The target is the UPF0235 protein HXX25_12415 from Alphaproteobacteria.

Target sequence: MPALKPAGFSISVRLTPNARRDSLDGWETDADGQDVLRAHVRAVPEKGKANAALVKLLAKRMGIGKTRLTLTRGQTSRIKTIAIACEAGEAGALAAKLTEADT

Starting nanobody, numbered sequentially along the chain: QVQLQESGGGLVQAGGSLRLSCAASERTSSILFMGWFRQGPGKEREFAAAINTRDGSTYYADSVKGRFTISRDNDKNTVYLQMNSLKPDDTAVYYCAALPVLENPDPSDENNYGYWGQGTQVTVSS

Predicted starting complex, target first:
Amino acid sequence: MPALKPAGFSISVRLTPNARRDSLDGWETDADGQDVLRAHVRAVPEKGKANAALVKLLAKRMGIGKTRLTLTRGQTSRIKTIAIACEAGEAGALAAKLTEADT
Amino acid sequence: QVQLQESGGGLVQAGGSLRLSCAASERTSSILFMGWFRQGPGKEREFAAAINTRDGSTYYADSVKGRFTISRDNDKNTVYLQMNSLKPDDTAVYYCAALPVLENPDPSDENNYGYWGQGTQVTVSS
């Protein structure tokens, strides 16, 4: 059977745990020109709970399954890198769902 | 949601010029590139031009370099494509598109664009 390689893209997220609500709060650009999506989760930072909540929040926003998201960098860091598995034609459409901040 | 509206298409004789406009419904810092793609009769959609919304850098397909110029009105969320020395082979539906924040995106790859206009027809007659 032929194997299909998933196309994908990555994003950087600044995660704040222990927040009043789960939210995606828009993009910011750091001093080095790197774009970082601000995110808040209610979950505590311990035992990977905040990381799991972040993945759930992103998956819900993009309308895709959590198994398509992988935390590839920043397990213990405020700045995370999340890889999103998608078909080649999906990347722009999925990324576009992350452009609006929650109110 | 960002919505894109093209205008300025039409019929023009070979050697003529047209200026396409693309208005975005709102400004957002989460758009990295605005670009133009085109699809001629019986052809695949292809990249024509893009502009980086932050530093103004421009990118062109080889087939349009020197004839087309992409520009942006910073105050109006509007991108323009000035098309000079038009040829019959330039006949196509021209689509405006916007590329959201992605890591190291290629502005010529249509798969990186998440917002698309409805298209405007450009017809170049001999």
């Amino acid at each position: 059977m032929p194997a299909l390689k998933p196309a994908g893209f990555s994003i950087s997220v600044r995660l704040t745990p222990n927040a009043r609500r789960d939210s995606l709060d828009g993009w910011e650009t750091d001093a080095d020109g790197q774009d970082v999506l601000r995110a808040h989760v209610r979950a505590v930072p311990e035992k990977g709970k905040a990381n799991a909540a972040l993945v759930k929040l992103l998956a819900k926003r993009m309308g895709i399954g959590k198994t398509r998201l992988t935390l590839t960098r920043g397990q213990t860091s405020r700045i995370k890198t999340i890889a999103i598995a998608c078909e080649a034609g999906e990347a722009g459409a999925l990324a576009a769902k992350l452009t609006e901040a929650d109110t | 949601q960002v919505q894109l509206q093209e205008s300025g298409g039409g019929l023009v004789q070979a050697g003529g010029s047209l200026r396409l406009s693309c208005a975005a419904s709102e400004r957002t810092s989460s758009i990295l590139f605005m670009g133009w793609f085109r699809q001629g009769p019986g052809k695949e959609r292809e990249f024509a031009a893009a502009i980086n919304t932050r530093d103004g850098s421009t990118y062109y397909a080889d087939s349009v370099k020197g004839r087309f110029t992409i520009s942006r009105d910073n105050d109006k969320n509007t991108v323009y494509l000035q098309m000079n020395s038009l040829k019959p082979d330039d006949t196509a539906v021209y689509y405006c598109a916007a590329l959201p924040v992605l890591e190291n995106p290629d502005p010529s790859d249509e798969n990186n664009y998440g917002y698309w206009g409805q298209g405007t027809q450009v017809t170049v007659s001999s």

All complex structures and effects on binding described here were computed, not measured.

## Mutant 1: E103H and N111D

With the CDR3 substitutions E103H and N111D, predicted affinity rose. E103 had only packed against target S10, whereas H103 paired backbone to backbone with S10, hydrogen-bonded to S10 and S12, and packed against S10 and I11. D111 kept the backbone hydrogen bond to target G92 and the packing on G89. It lost A88 but gained a salt bridge to K5 and a hydrogen bond to the G89 backbone. Elsewhere, binder S30 lost its hydrogen bond to the target T99 backbone.

The added polar contacts plausibly helped, though neither substitution could be credited alone. Both were carried forward in the running best.

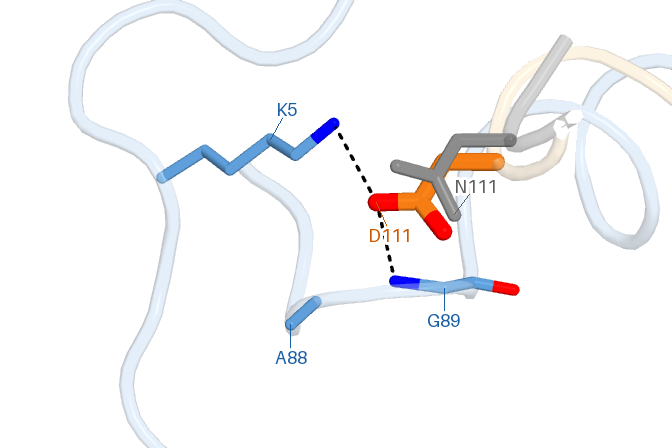
N111D near target K5, A88 and G89, with the old side chain gray, the new one orange and target residues blue. The close-ups each come from a single predicted structure, whose polar contacts are dashed; some don't hold up in repeat predictions, and the text doesn't count them.

## Mutant 2: F33Y

F33Y, in CDR1, was predicted to diminish binding. Neither ring made lasting contact with the target, so the contacts did not explain the cost of the added hydroxyl. F33 stayed.

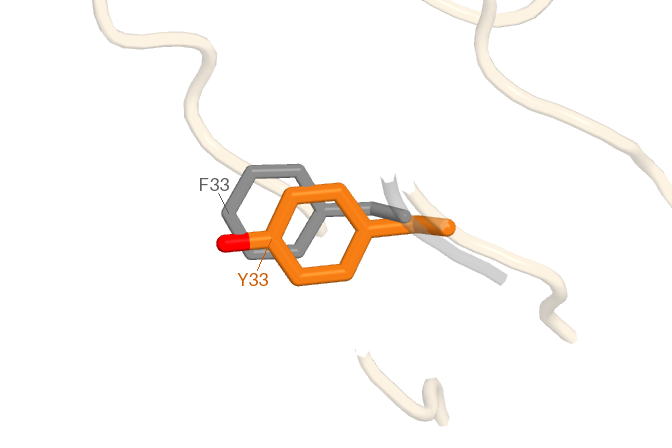
F33Y, with no target residue near enough to be drawn.

## Mutant 3: Y115E

The CDR3 substitution Y115E was predicted to be severely damaging. Y115 had lain against a target helix, packing on A96 and hydrogen-bonding to the A96 backbone and to T99. The mutant could not be placed reliably on the target. Glutamate probably lacked the broad, flat surface needed to cover this patch.

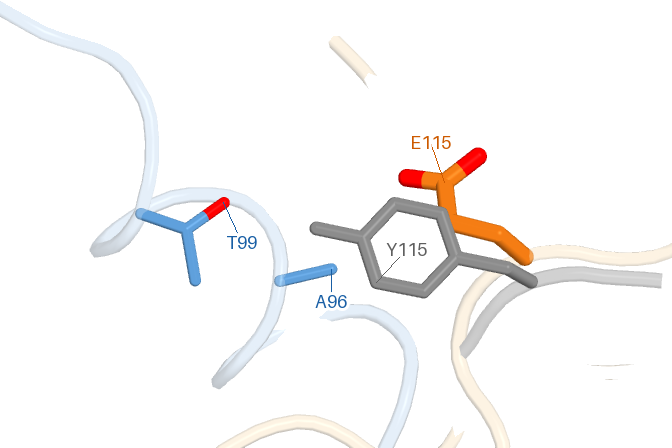
Y115E beside target A96 and T99.

## Mutant 4: Y115K

With Y115K, predicted affinity fell steeply, and no dependable binding arrangement emerged. Since opposite charges fared alike, the likely problem was the loss of tyrosine's ring and hydroxyl against target A96 and T99, rather than the sign of the charge. Y115 was retained.

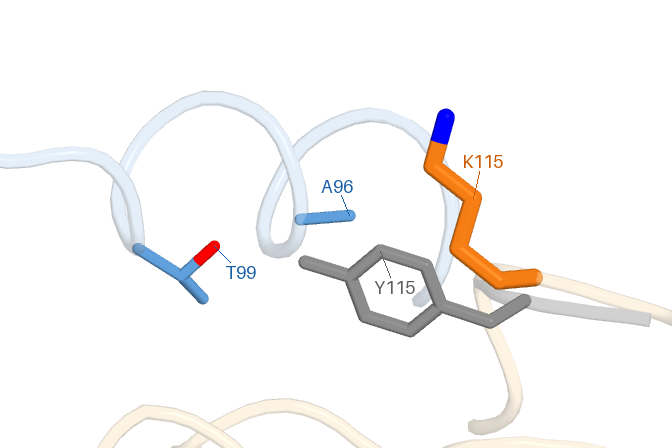
Y115K beside target A96 and T99.

## Mutant 5: H103Y

H103Y made the modelled interface deteriorate sharply. H103 had fitted along the target strand from S10 to S12, but with tyrosine the position of the nanobody became uncertain. Histidine's compact ring can both donate and accept hydrogen bonds, and a larger ring without those nitrogens may have suited the serines poorly.

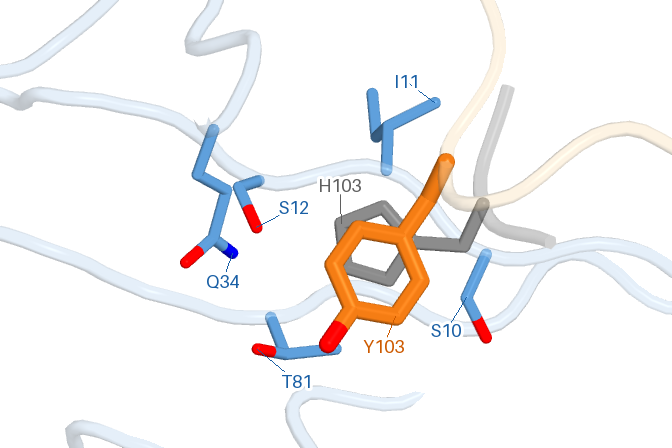
H103Y among target S10, I11, S12, Q34 and T81.

## Mutant 6: R54A and P100E

Combining R54A in CDR2 with P100E in CDR3 was predicted to diminish binding greatly. R54 had formed a salt bridge with target D35, and P100 had packed against G92, A95 and A96 on the helix. The mutant gave no trustworthy complex. Either removing the ion pair or placing a charge against small nonpolar residues could have been responsible.

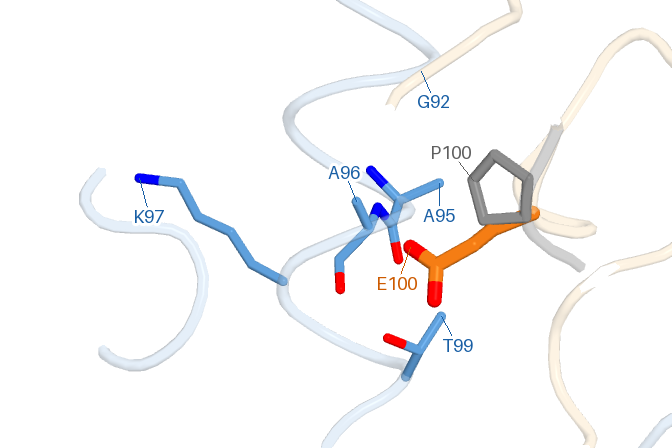
P100E, overlaid on the earlier design's pose, near target G92, A95, A96, K97 and T99.

## Mutant 7: N112T and G114Q

Predicted affinity fell heavily when N112T and G114Q were made together in CDR3. N112 had just grazed target A91 and G92, as G114 had G92, A93 and A96. No reliable pose was found afterwards. Glutamine may have crowded the helix, or either substitution may have reshaped the loop, but the pair did not separate these possibilities.

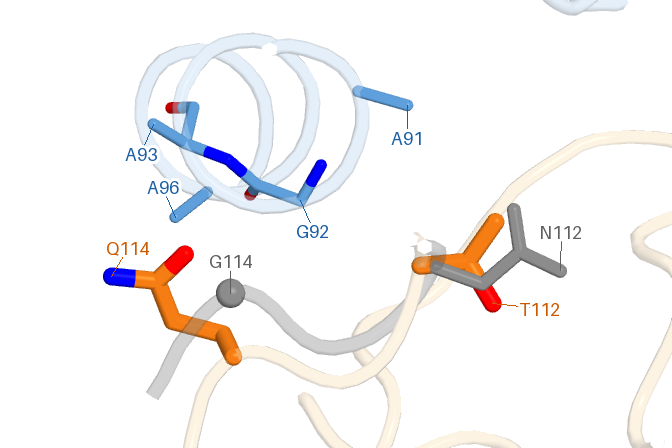
G114Q and N112T beside target A91, G92, A93 and A96.

## Mutant 8: P100L

P100L on its own was predicted to be highly damaging. The close packing of proline against target G92, A95 and A96 gave way to an unresolved complex. Leucine is also nonpolar, so hydrophobicity alone seemed insufficient. Proline's compact shape or its restraint on the backbone probably mattered, and P100E had removed both as well.

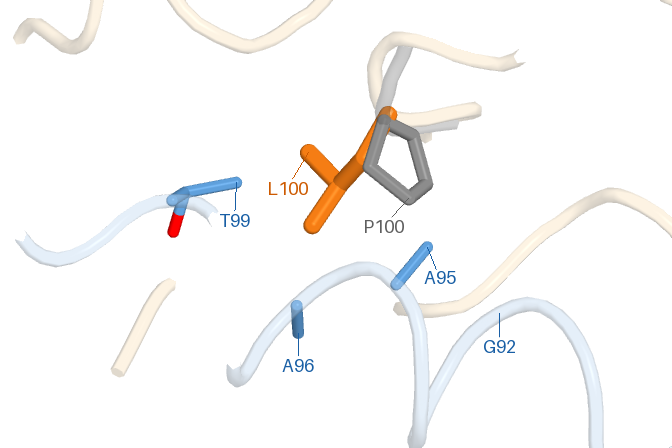
P100L facing target G92, A95, A96 and T99.

## Mutant 9: Y113N

The modelled interface deteriorated badly with Y113N in CDR3. Y113 had only brushed target G92 and A93, yet the mutant had no well-defined placement. Such light contact did not account for the loss; tyrosine may instead have supported the loop's own structure.

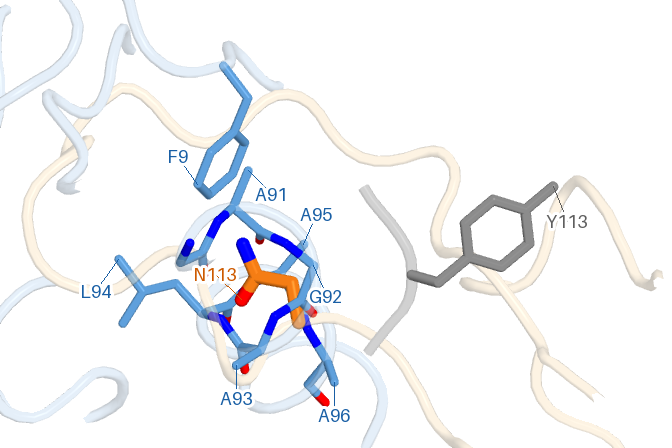
Y113N, overlaid on the earlier design's pose, near target F9 and the stretch from E90 to A96.

## Mutant 10: N52S

N52S, in CDR2, was predicted to boost binding substantially. Neither asparagine nor serine touched the target consistently. Elsewhere, binder Y115 gained packing against target T99, while binder E26 came near the like-charged target E100, normally an unfavorable pairing. These shifts did not clearly explain so large a gain, and the smaller side chain may have acted indirectly by letting the loops settle. N52S joined the running best.

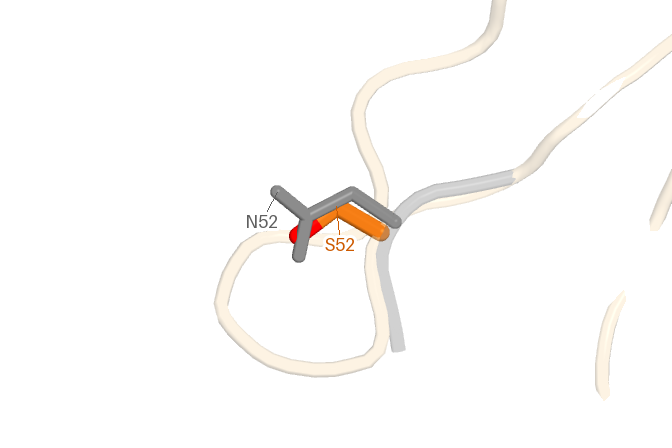
N52S, with no target residue within drawing range.

## Mutant 11: S30L and Y113W

S30L in CDR1, paired with Y113W, was predicted to be very damaging. S30 had packed against target W27 and T99, while Y113 had skimmed G92 and A93. The enlarged side chains left no credible pose. Crowding at either site was possible, and neither substitution was kept.

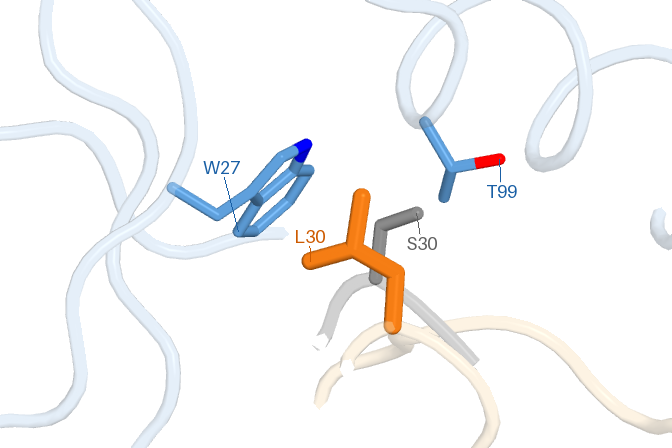
S30L beside target W27 and T99.

## Mutant 12: V101E

After the CDR3 substitution V101E, predicted affinity fell sharply. V101 had packed against target W27 and D35, whereas the mutant could not be positioned with any certainty. Glutamate would have replaced a branched nonpolar group beside the tryptophan and brought a negative charge near the aspartate, both plausible penalties.

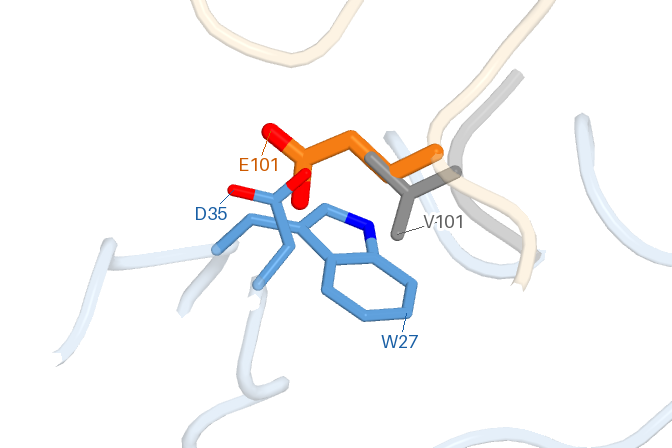
V101E beside target W27 and D35.

## Mutant 13: V101A and Y113F

V101A together with Y113F made the modelled interface deteriorate markedly. A101 still packed against target W27 and D35, and F113 still grazed G92 and A93. The contact partners therefore offered no explanation. Reduced nonpolar bulk at binder position 101, the missing hydroxyl at 113, or both may have mattered.

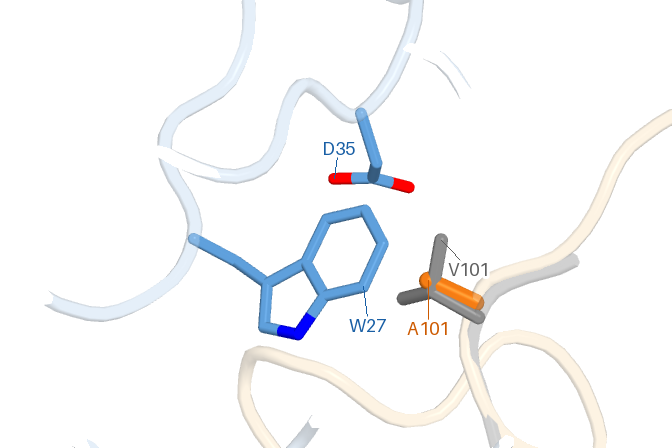
V101A beside target W27 and D35.

## Mutant 14: Y113Q

Y113Q was predicted to diminish binding severely. Glutamine kept the same faint contact with target G92 and A93, and binder H103 even gained a hydrogen bond to target S10, so the contacts again left the result unexplained. Every mutant lacking Y113 had fared much worse, consistent with a structural role for tyrosine, though only Y113N and Y113Q isolated the position.

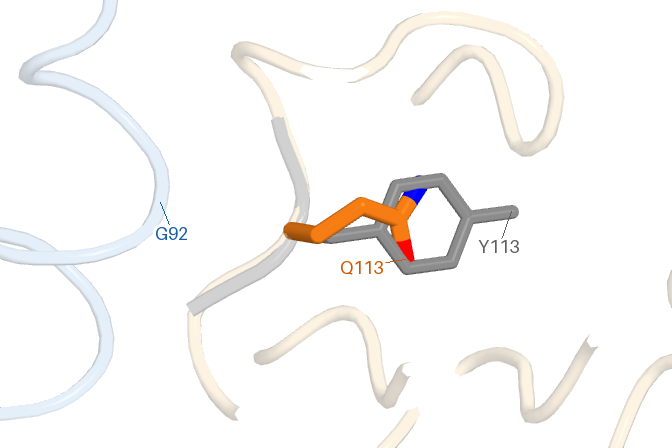
Y113Q near target G92.

## Mutant 15: H103F and D111N

The pair H103F and D111N was predicted to be strongly damaging, and no convincing complex was obtained. H103 had hydrogen-bonded to the backbone of target S10 and to both the backbone and side chain of S12. D111 had bonded to the G89 and G92 backbones, although its salt bridge to K5 was no longer seen in the running best.

Phenylalanine, like tyrosine, lacks histidine's ring nitrogens, which may explain the loss. However, the simultaneous return to N111 prevented a firm assignment.

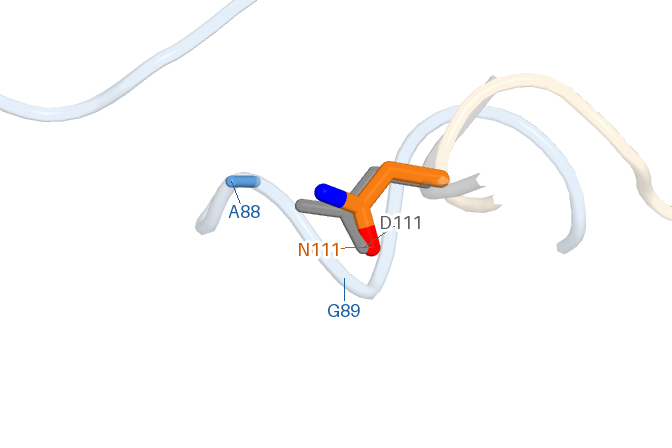
D111N near target A88 and G89.

## Mutant 16: L102M

L102M, in CDR3, was predicted to be advantageous. Methionine packed against target F9, as leucine had, while binder P100 lost its contact with target G92. No new partner explained the gain, but a flexible, sulfur-containing side chain may have fitted the aromatic ring more closely. The substitution was kept.

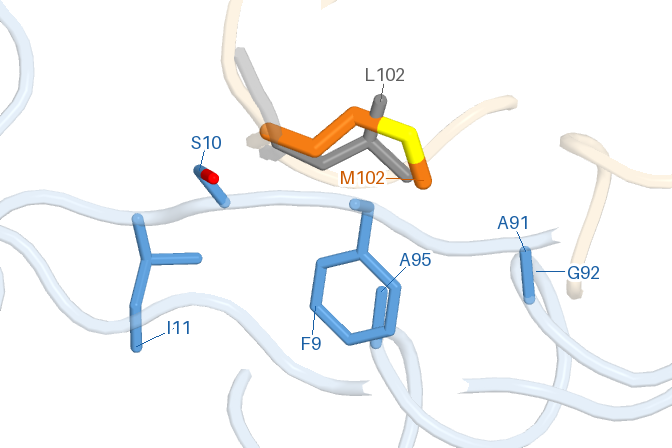
L102M among target F9, S10, I11, A91, G92 and A95.

## The final design and the target's preferences

The best design overall carried N52S, L102M, E103H and N111D. Its modelled interface was well defined, and its predicted binding was far better than that of the starting nanobody.

Final sequence: QVQLQESGGGLVQAGGSLRLSCAASERTSSILFMGWFRQGPGKEREFAAAISTRDGSTYYADSVKGRFTISRDNDKNTVYLQMNSLKPDDTAVYYCAALPVMHNPDPSDEDNYGYWGQGTQVTVSS

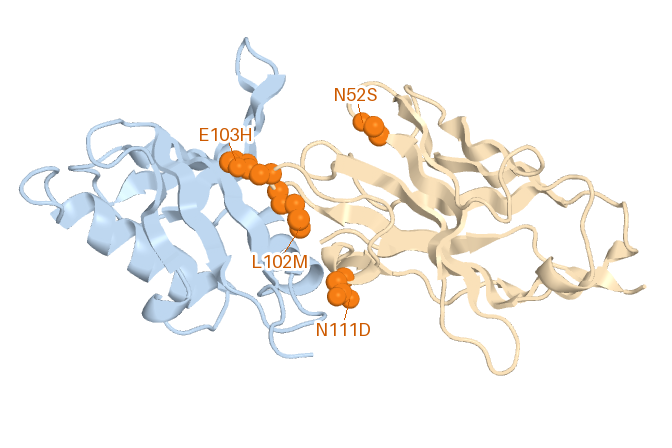
The whole final complex, with the target pale blue, the binder pale orange and side chains that differ from the start as orange spheres.

The predictions favored an interface carried mainly by CDR3. Against the target helix, they favored compact P100 on A95 and A96, and Y115, with its ring and hydroxyl, on A96 and T99. Against the target strands, they favored nonpolar V101 at W27 and D35, flexible M102 on F9, and hydrogen-bonding H103 along S10 to S12.

Binder D111 held the backbone of target G89 and G92, R54 paired with target D35, and small S30 packed against target W27 and T99, though none of these was tested alone. Binder Q1 added a backbone hydrogen bond to target E100. The predictions also favored S52, F33 and Y113 in the binder, despite little or no direct contact.

They argued against charged side chains at binder positions 101 and 115, larger residues at 100 and 103, a hydroxyl at 33, and replacing Y113. More tentatively, they favored leaving N112 and G114 unchanged beside the target helix.